Q: The target is acetolactate synthase from Blattabacterium cuenoti, with this sequence: MKQKKFRIRVVGENDNRLLSRILIILNRKNLKILYIHGDMNIKNNLKNEHQYIIDLECFKEQLIQIKKLIEKLIGIICISYHHQPLLMKEPIKNI

The starting minibinder is: MSEKIKEVLKEAEDGEEVKVYESPSGKLRIYVEQEKEENTVRVGFYFKNEDDEREIYVSFNRDIASDTLISFVENVVEEFEKEEEEEQ

A model of the two together, with the target as the first chain:
């Protein structure tokens, strides 16, 4: 089995502790974290929600485990993920 | 910690990493820097285990409120310290 790149999108309540708890979970699982971005300052957000993007490289079984841990946190509104296929860069060679 | 974070947001040069926290055990170190070309601020977390160190970077838009960023960093420290106590 091969590790794959995934993007997790998390929507949560306006709670500054939510991302910190997610970070601690990710660190505890010793996963390869490619990218994390927090959007905690949405000026025109009528719902007053926070959004986080987390890019991981892991086995799908690890992703499922992480998703289950995160969605149990108080303040999670929704969580989704999708597989980001490796960007296929054809080697540009002299043909 | 909070004063150093505010200083980074106001005065730091682009790409200058500023250490804002180190745990008494040395197992967690936190740095903040501005990435002006990307319009982000980046927080770097160094977690040290017995034989390993790893880095986790979290980015935010540069317009993030200073109190929000400070609260996030303080919350990570709090969660880390709680987990260390539970491991003892």
């Amino acid at each position: 089995m091969k590790q794959k790149k995934f993007r997790i999108r998390v929507v949560g309540e306006n709670d500054n502790r939510l991302l910190s708890r997610i970070l601690i979970i990710l660190n505890r699982k010793n996963l390869k974290i490619l990218y994390i971005h927090g959007d905690m300052n949405i000026k025109n957000n009528l719902k007053n929600e926070h959004q986080y993007i987390i890019d991981l490289e892991c086995f799908k079984e690890q992703l499922i485990q992480i998703k289950k841990l995160i969605e149990k946190l108080i303040g999670i509104i929704c969580i989704s993920y999708h597989h980001q296929p490796l960007l296929m860069k054809e080697p540009i060679k002299n043909i | 910690m909070s004063e150093k974070i505010k200083e980074v947001l106001k005065e730091a040069e682009d790409g200058e990493e500023v250490k804002v926290y180190e745990s008494p055990s040395g197992k967690l170190r936190i740095y903040v820097e501005q990435e002006k070309e990307e319009n982000t601020v980046r927080v770097g977390f160094y977690f040290k285990n017995e034989d390993d160190e790893r880095e986790i970077y979290v980015s935010f838009n540069r317009d993030i409120a200073s109190d929000t960023l400070i609260s996030f960093v303080e919350n990570v420290v709090e969660e880390f310290e709680k987990e260390e106590e539970e491991e003892q």

A: All structures and binding effects discussed here are computed predictions, and none is a measurement.

Q: What does the binder mutation E83H do?

A: It is predicted to be neutral, so the starting design remains the running best. Glu83, on the binder's second helix, forms a salt bridge with target Arg28. Histidine instead hydrogen-bonds to that arginine and rests against it and target Ile24, which may compensate for the lost charge pair.

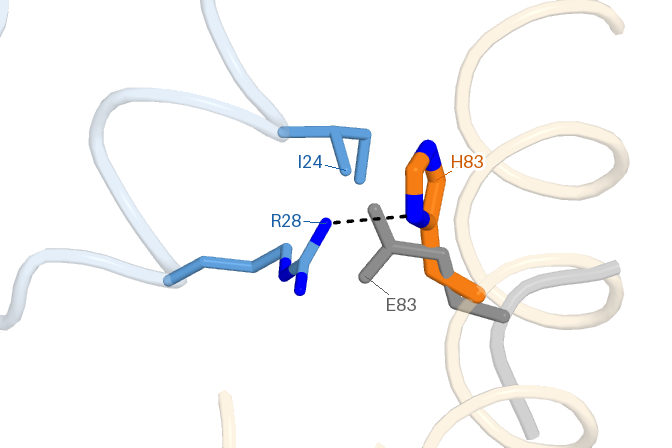
E83H beside target Ile24 and Arg28, with the old side chain in gray, the new one in orange and target residues in blue. Each close-up shows one of several predicted models, with close polar atoms joined by dashes; the discussion ignores those that don't recur across predictions.

Q: What about F72W with E83R?

A: This candidate is predicted to bind more weakly and is dropped. On the same helix, Phe72 lies against target Leu19 and Ser20; tryptophan keeps Leu19, hydrogen-bonds to Ser20 and reaches target Met40. Binder Arg83 replaces the salt bridge with a positive charge near target Arg28. Repulsion is plausible, but its effect cannot be separated from that of the larger ring.

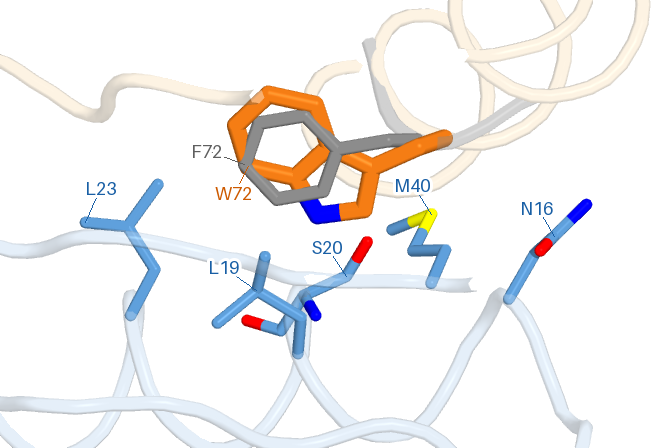
F72W among target Asn16, Leu19, Ser20, Leu23 and Met40.

Q: How does E55I fare?

A: It is expected to enhance affinity and joins the running best. Glu55, on the binder's fourth strand, has no lasting target contact, whereas Ile55 forms backbone hydrogen bonds with target Lys32 and Leu34. Neighboring binder Ile56 shifts from target Ile33 to Leu34 and Ile36. Isoleucine favors an extended backbone, so it may help the strands pair.

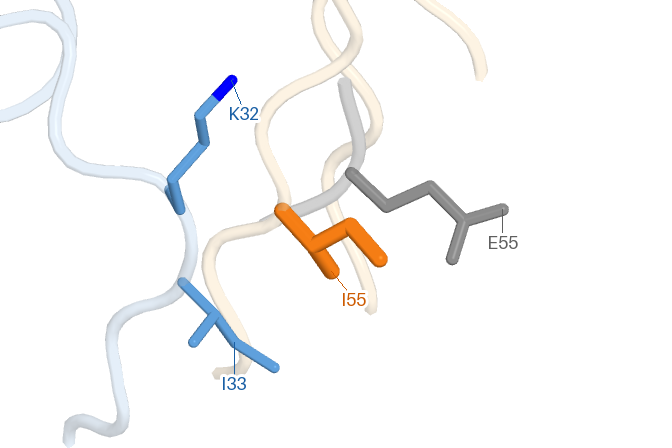
E55I near target Lys32 and Ile33.

Q: And F80W together with E83D?

A: The pair is predicted to be beneficial, and both mutations are carried forward. On the second helix, Phe80 only grazes target Ile24, while the larger tryptophan settles against it. Binder Asp83 keeps the salt bridge to target Arg28. Elsewhere, target Asn27 trades a hydrogen bond with binder Arg54 for one with binder Asn49, and the backbone bond to target Leu34 goes. Better nonpolar coverage may help, though neither mutation is tested alone.

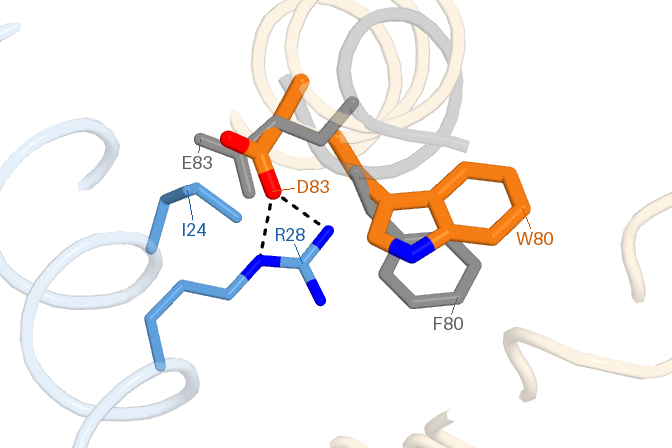
F80W and E83D with target Ile24 and Arg28.

Q: What happens with E50K and Y57N?

A: This candidate is predicted to bind more tightly and becomes the running best. Binder loop position 50 makes no sustained target contact as either residue, and strand position 57 only brushes target Ile36 before and after. Binder Phe47 even loses contact with target Ile24. The contacts do not explain the gain.

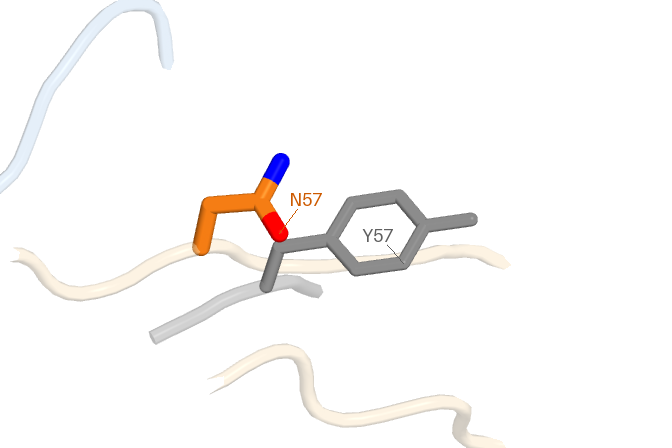
Y57N, with no target residue close enough to be drawn.

Q: How do S71L and F72L compare?

A: They are about level by the score and are not kept. Binder Leu71 gives up serine's hydrogen bond to target Asn16. Binder Leu72 still meets target Leu19 but exchanges Ser20 for Asn16, while binder Asn57 gains a backbone bond to target Ile36. The gains and losses may cancel.

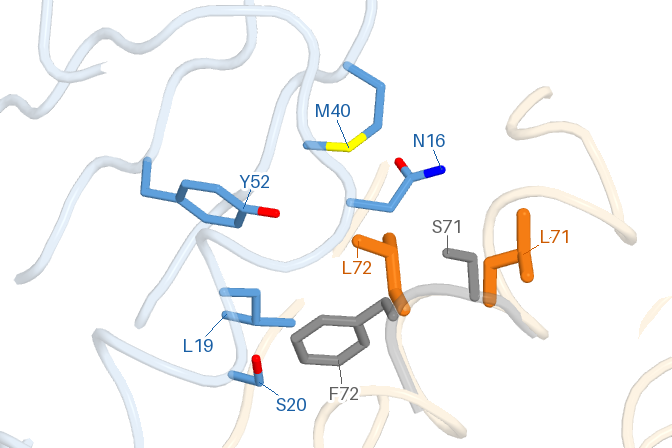
S71L and F72L amid target Asn16, Leu19, Ser20, Met40 and Tyr52.

Q: What if F72L comes with F60Y?

A: That combination is expected to reduce affinity and is set aside. Phe60, on the fourth strand, sits against target Leu19, Gly38 and Met40. Tyrosine hydrogen-bonds to target Tyr52 but leaves Leu19, and binder Leu72 again lets go of target Ser20. The added hydroxyl may suit this largely nonpolar patch poorly, although the pair does not isolate it.

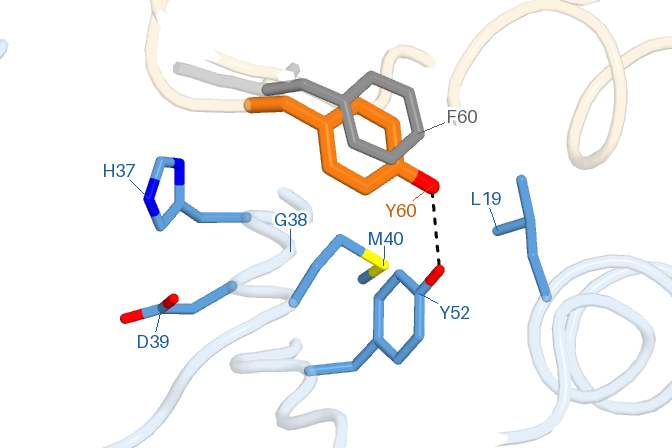
F60Y with target residues including Leu19, Gly38, Met40 and Tyr52.

Q: What is the effect of R54L?

A: It is predicted to be strongly deleterious, and the running best stands. Arg54, on the fourth strand, hydrogen-bonds to the backbone of target Lys29 and Leu31, which a leucine side chain cannot do. The variant cannot be placed reliably on the target, so its contacts are unknown, but it probably lacks an important polar anchor.

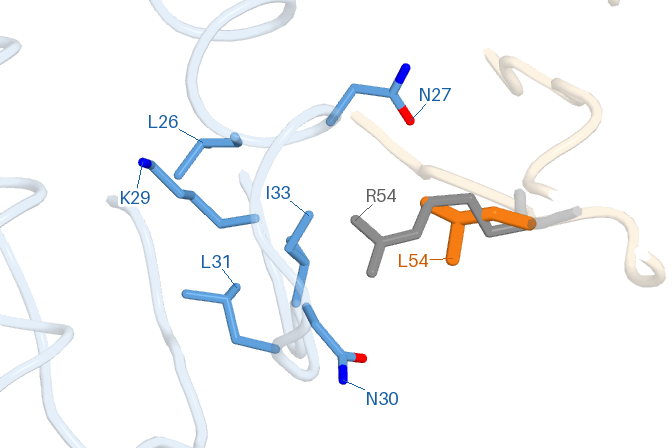
R54L laid onto the earlier design's pose, near target Asn27, Lys29, Asn30 and Leu31.

Q: And R54V with I56S?

A: This candidate is far inferior by the score and is discarded. Binder Val54 loses arginine's hydrogen bonds and only skims target Asn30 and Leu31. Binder Ile56 nestles among target Leu23, Asn27 and Ile33, whereas small, polar serine scarcely reaches that surface. Both the missing anchor and the poorer nonpolar fit could contribute.

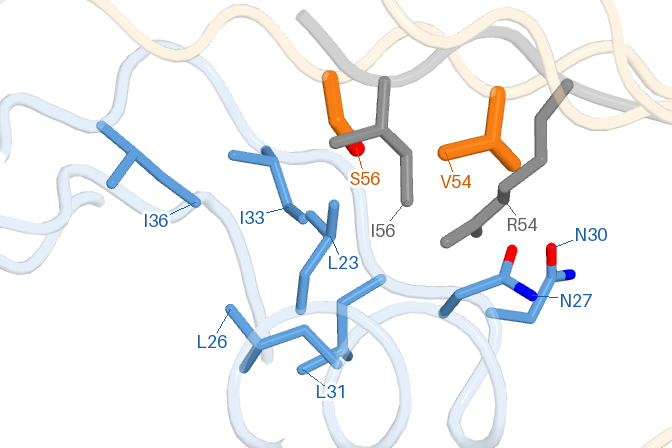
R54V and I56S facing target residues including Leu23, Asn27, Asn30, Leu31 and Ile33.

Q: What do S59Y and E87Q change?

A: Affinity is expected to stay about the same, so neither is adopted. Binder Tyr59 retains serine's backbone bonds to target Ile36 and Gly38, loses the bond to His37 and leans on Tyr35. Near the end of the binder's second helix, position 87 goes from no steady contact to a glancing one with target Arg28. Position 59 may tolerate the ring because it pairs mainly through its backbone.

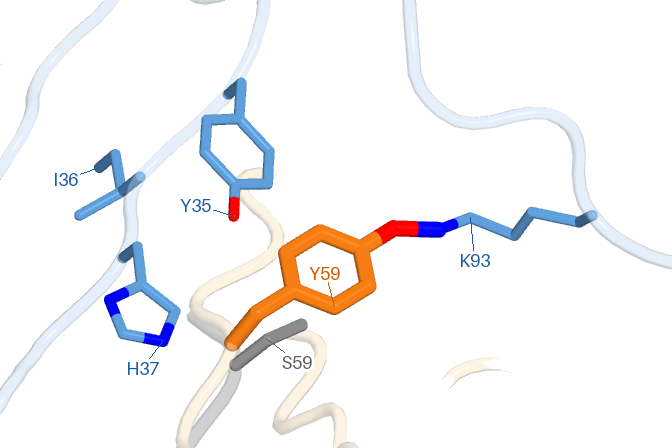
S59Y alongside target Tyr35, Ile36, His37 and Lys93.

Q: How about I64L with D83E?

A: Weaker binding is predicted, and the running best is unchanged. In a binder loop, Ile64 lightly meets target Asn41, Ile42 and Lys43, while leucine contacts Met40. Binder Glu83 keeps the salt bridge to target Arg28, but binder Ser71 and Phe72 lose hydrogen bonds to target Asn16 and Ser20. The helix may shift, though the contacts single out neither mutation.

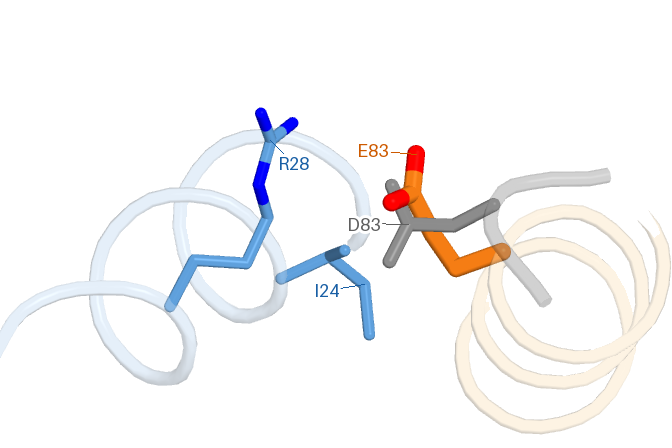
D83E next to target Ile24 and Arg28.

Q: What comes of E38M and V58T?

A: They are expected to reduce affinity sharply and are left out. Binder loop position 38 goes from no stable contact to faint ones with target Ile92 and Asn94. On the fourth strand, Thr58 touches target Ile36 just as valine does. Burying a hydroxyl there could be costly, and binder Arg54 also changes partners, but the size of the loss is not clearly explained.

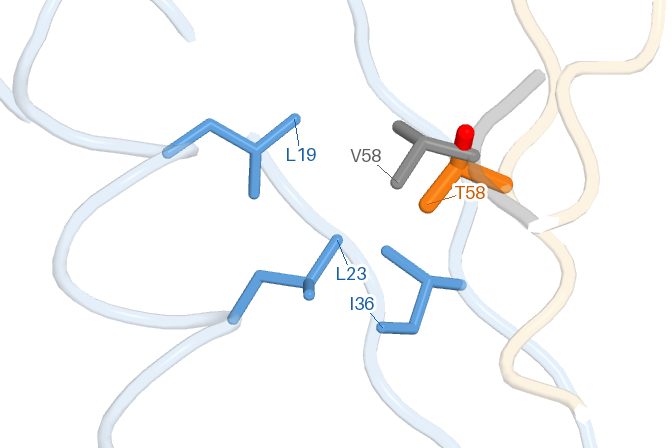
V58T near target Leu19, Leu23 and Ile36.

Q: And E38D with W80R?

A: The pair is predicted to be deleterious and is not retained. Binder Asp38, like glutamate, has no regular target partner. Binder Arg80 only grazes target Ile24 and Asn27, giving up tryptophan's close fit against Ile24. That suggests a broad ring suits this nonpolar spot better than a flexible, charged chain, although E38D may contribute.

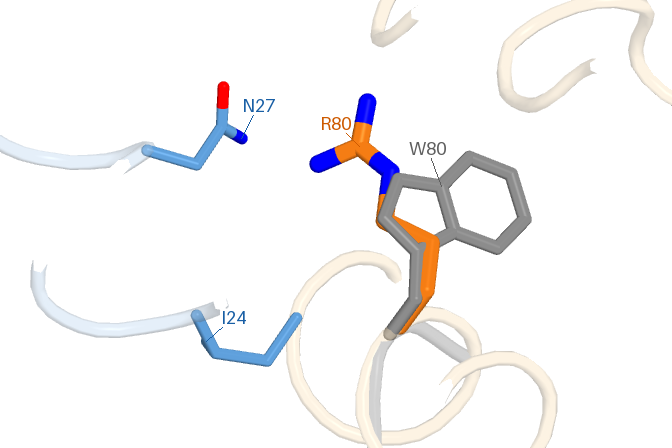
W80R beside target Ile24 and Asn27.

Q: Where do I56V and E79R land?

A: This candidate is predicted to bind far more weakly and is dropped. The shorter binder Val56 keeps target Leu23 and Ile33 but loses Asn27. On the second helix, Glu79 forms a salt bridge with target Arg21, and arginine puts like charges together there. Repulsion and a looser strand contact may both matter.

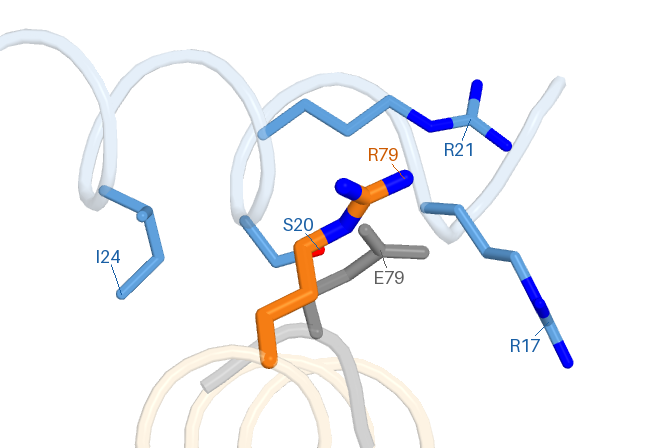
E79R among target Arg17, Ser20, Arg21 and Ile24.

Q: What does F47S do?

A: It is expected to reduce affinity greatly, so phenylalanine stays. Phe47, on the binder's third strand, covers target Leu23 and Asn27. Serine retains only a marginal contact with Asn27, and binder Ile56 also loses Leu23. The ring appears to fill space against the target helix and support the nearby side chains.

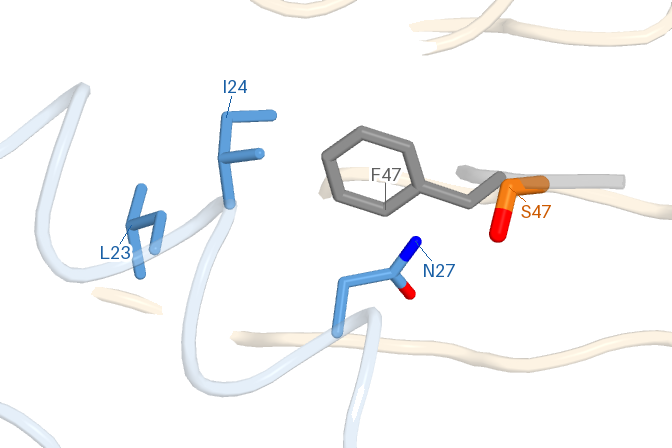
F47S opposite target Leu23, Ile24 and Asn27.

Q: What about F47L with N49K?

A: The result is far inferior by the score, and neither mutation is kept. Binder Leu47 is nonpolar, yet it too loses target Leu23 and hardly reaches Asn27. In the adjoining binder loop, Lys49 lacks asparagine's hydrogen bond to Asn27. This fits a need for phenylalanine's size and shape, though the lysine may share responsibility.

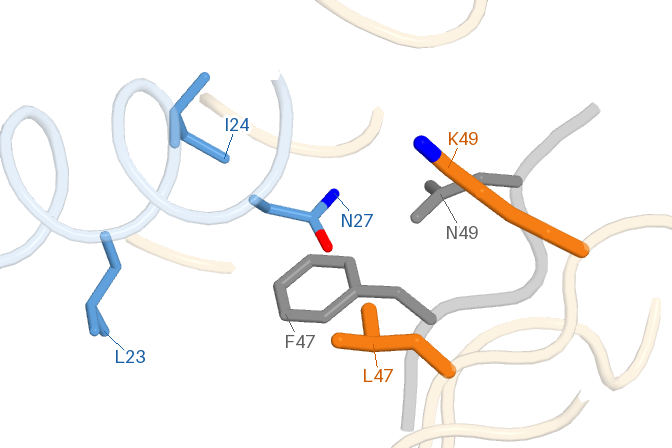
F47L and N49K with target Leu23, Ile24 and Asn27.

Q: How do D63S and F72W fare?

A: Together they are predicted to be strongly deleterious and are rejected. Binder loop residue Asp63 lies against target Ile42 and pairs with the backbone of Lys43; serine holds neither. Binder Trp72 keeps target Leu19 and trades Ser20 for Met40, while binder Asn75 loses hydrogen bonds to target Asn16 and Arg17. A released loop and a crowded helix are both possible causes.

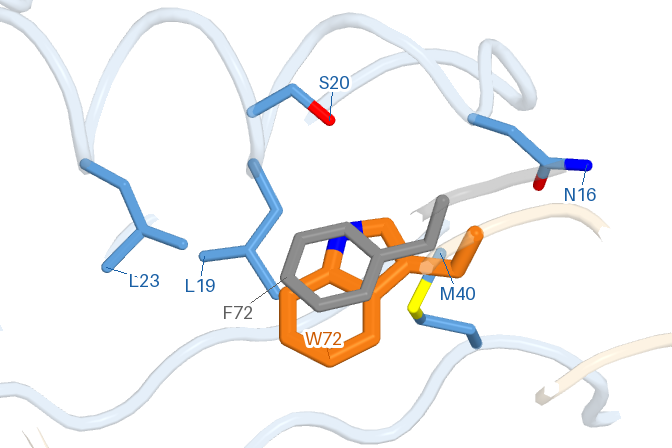
F72W surrounded by target Asn16, Leu19, Ser20, Leu23 and Met40.

Q: And E38A?

A: It is predicted to be neutral, leaving the running best as it is. Neither glutamate nor alanine at this binder loop position engages the target steadily. That tolerance points toward V58T and W80R in the earlier pairs, although methionine or aspartate need not behave like alanine.

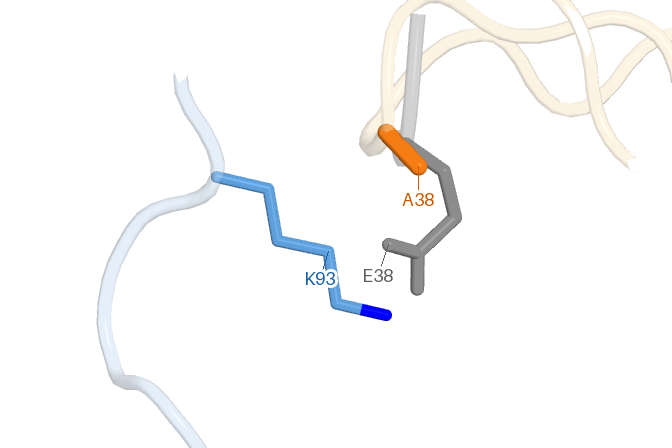
E38A with target Lys93.

Q: Which design is best overall?

A: The one carrying E50K, E55I, Y57N, F80W and E83D is far superior to the start by the score, and its interface is predicted with confidence. Its sequence is: MSEKIKEVLKEAEDGEEVKVYESPSGKLRIYVEQEKEENTVRVGFYFKNKDDERIINVSFNRDIASDTLISFVENVVEEWEKDEEEEQ

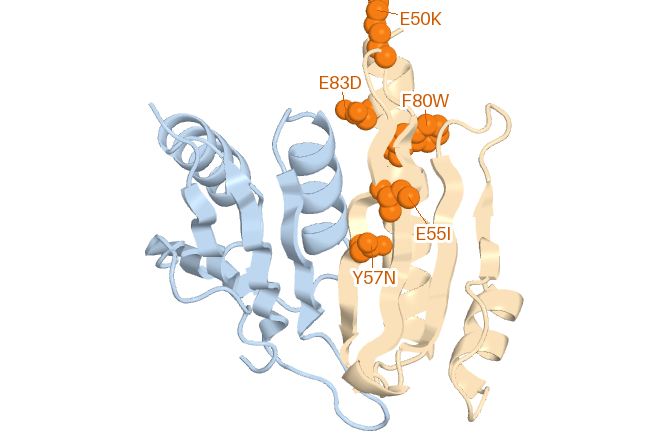
The final complex, with the target in pale blue, the binder in pale orange and side chains that differ from the start as orange spheres.

Q: What does this target want from a binder?

A: The predictions favor a nonpolar center beside a paired strand. Binder Phe45, Phe47, Ile56 and Val76 surround target Leu23, binder Phe60 and Phe72 cover target Leu19, and binder Val58 and Trp80 meet target Ile36 and Ile24, respectively. The evidence for a large ring is clearest at binder position 47. Along the binder strand, isoleucine is favored at 55, while 59 pairs through its backbone as either serine or tyrosine.

Around that center, they favor hydrogen-bonding and acidic side chains. Binder Arg54 holds the backbone of target Lys29 and Leu31, binder Asn49 bonds to target Asn27, and binder Asp63 and Ala65 lie along the target loop from Asn41 to Lys43. Binder Glu78, Glu79 and Asp83 match target Arg17, Arg21 and Arg28, though histidine is tolerated at 83 in the starting design.

The predictions argue most directly against serine at binder position 47 and leucine at 54. With less certainty, because the mutations come in pairs, they disfavor hydroxyls at 56, 58 and 60, arginine at 79, 80 and 83, tryptophan at 72 and serine at 63.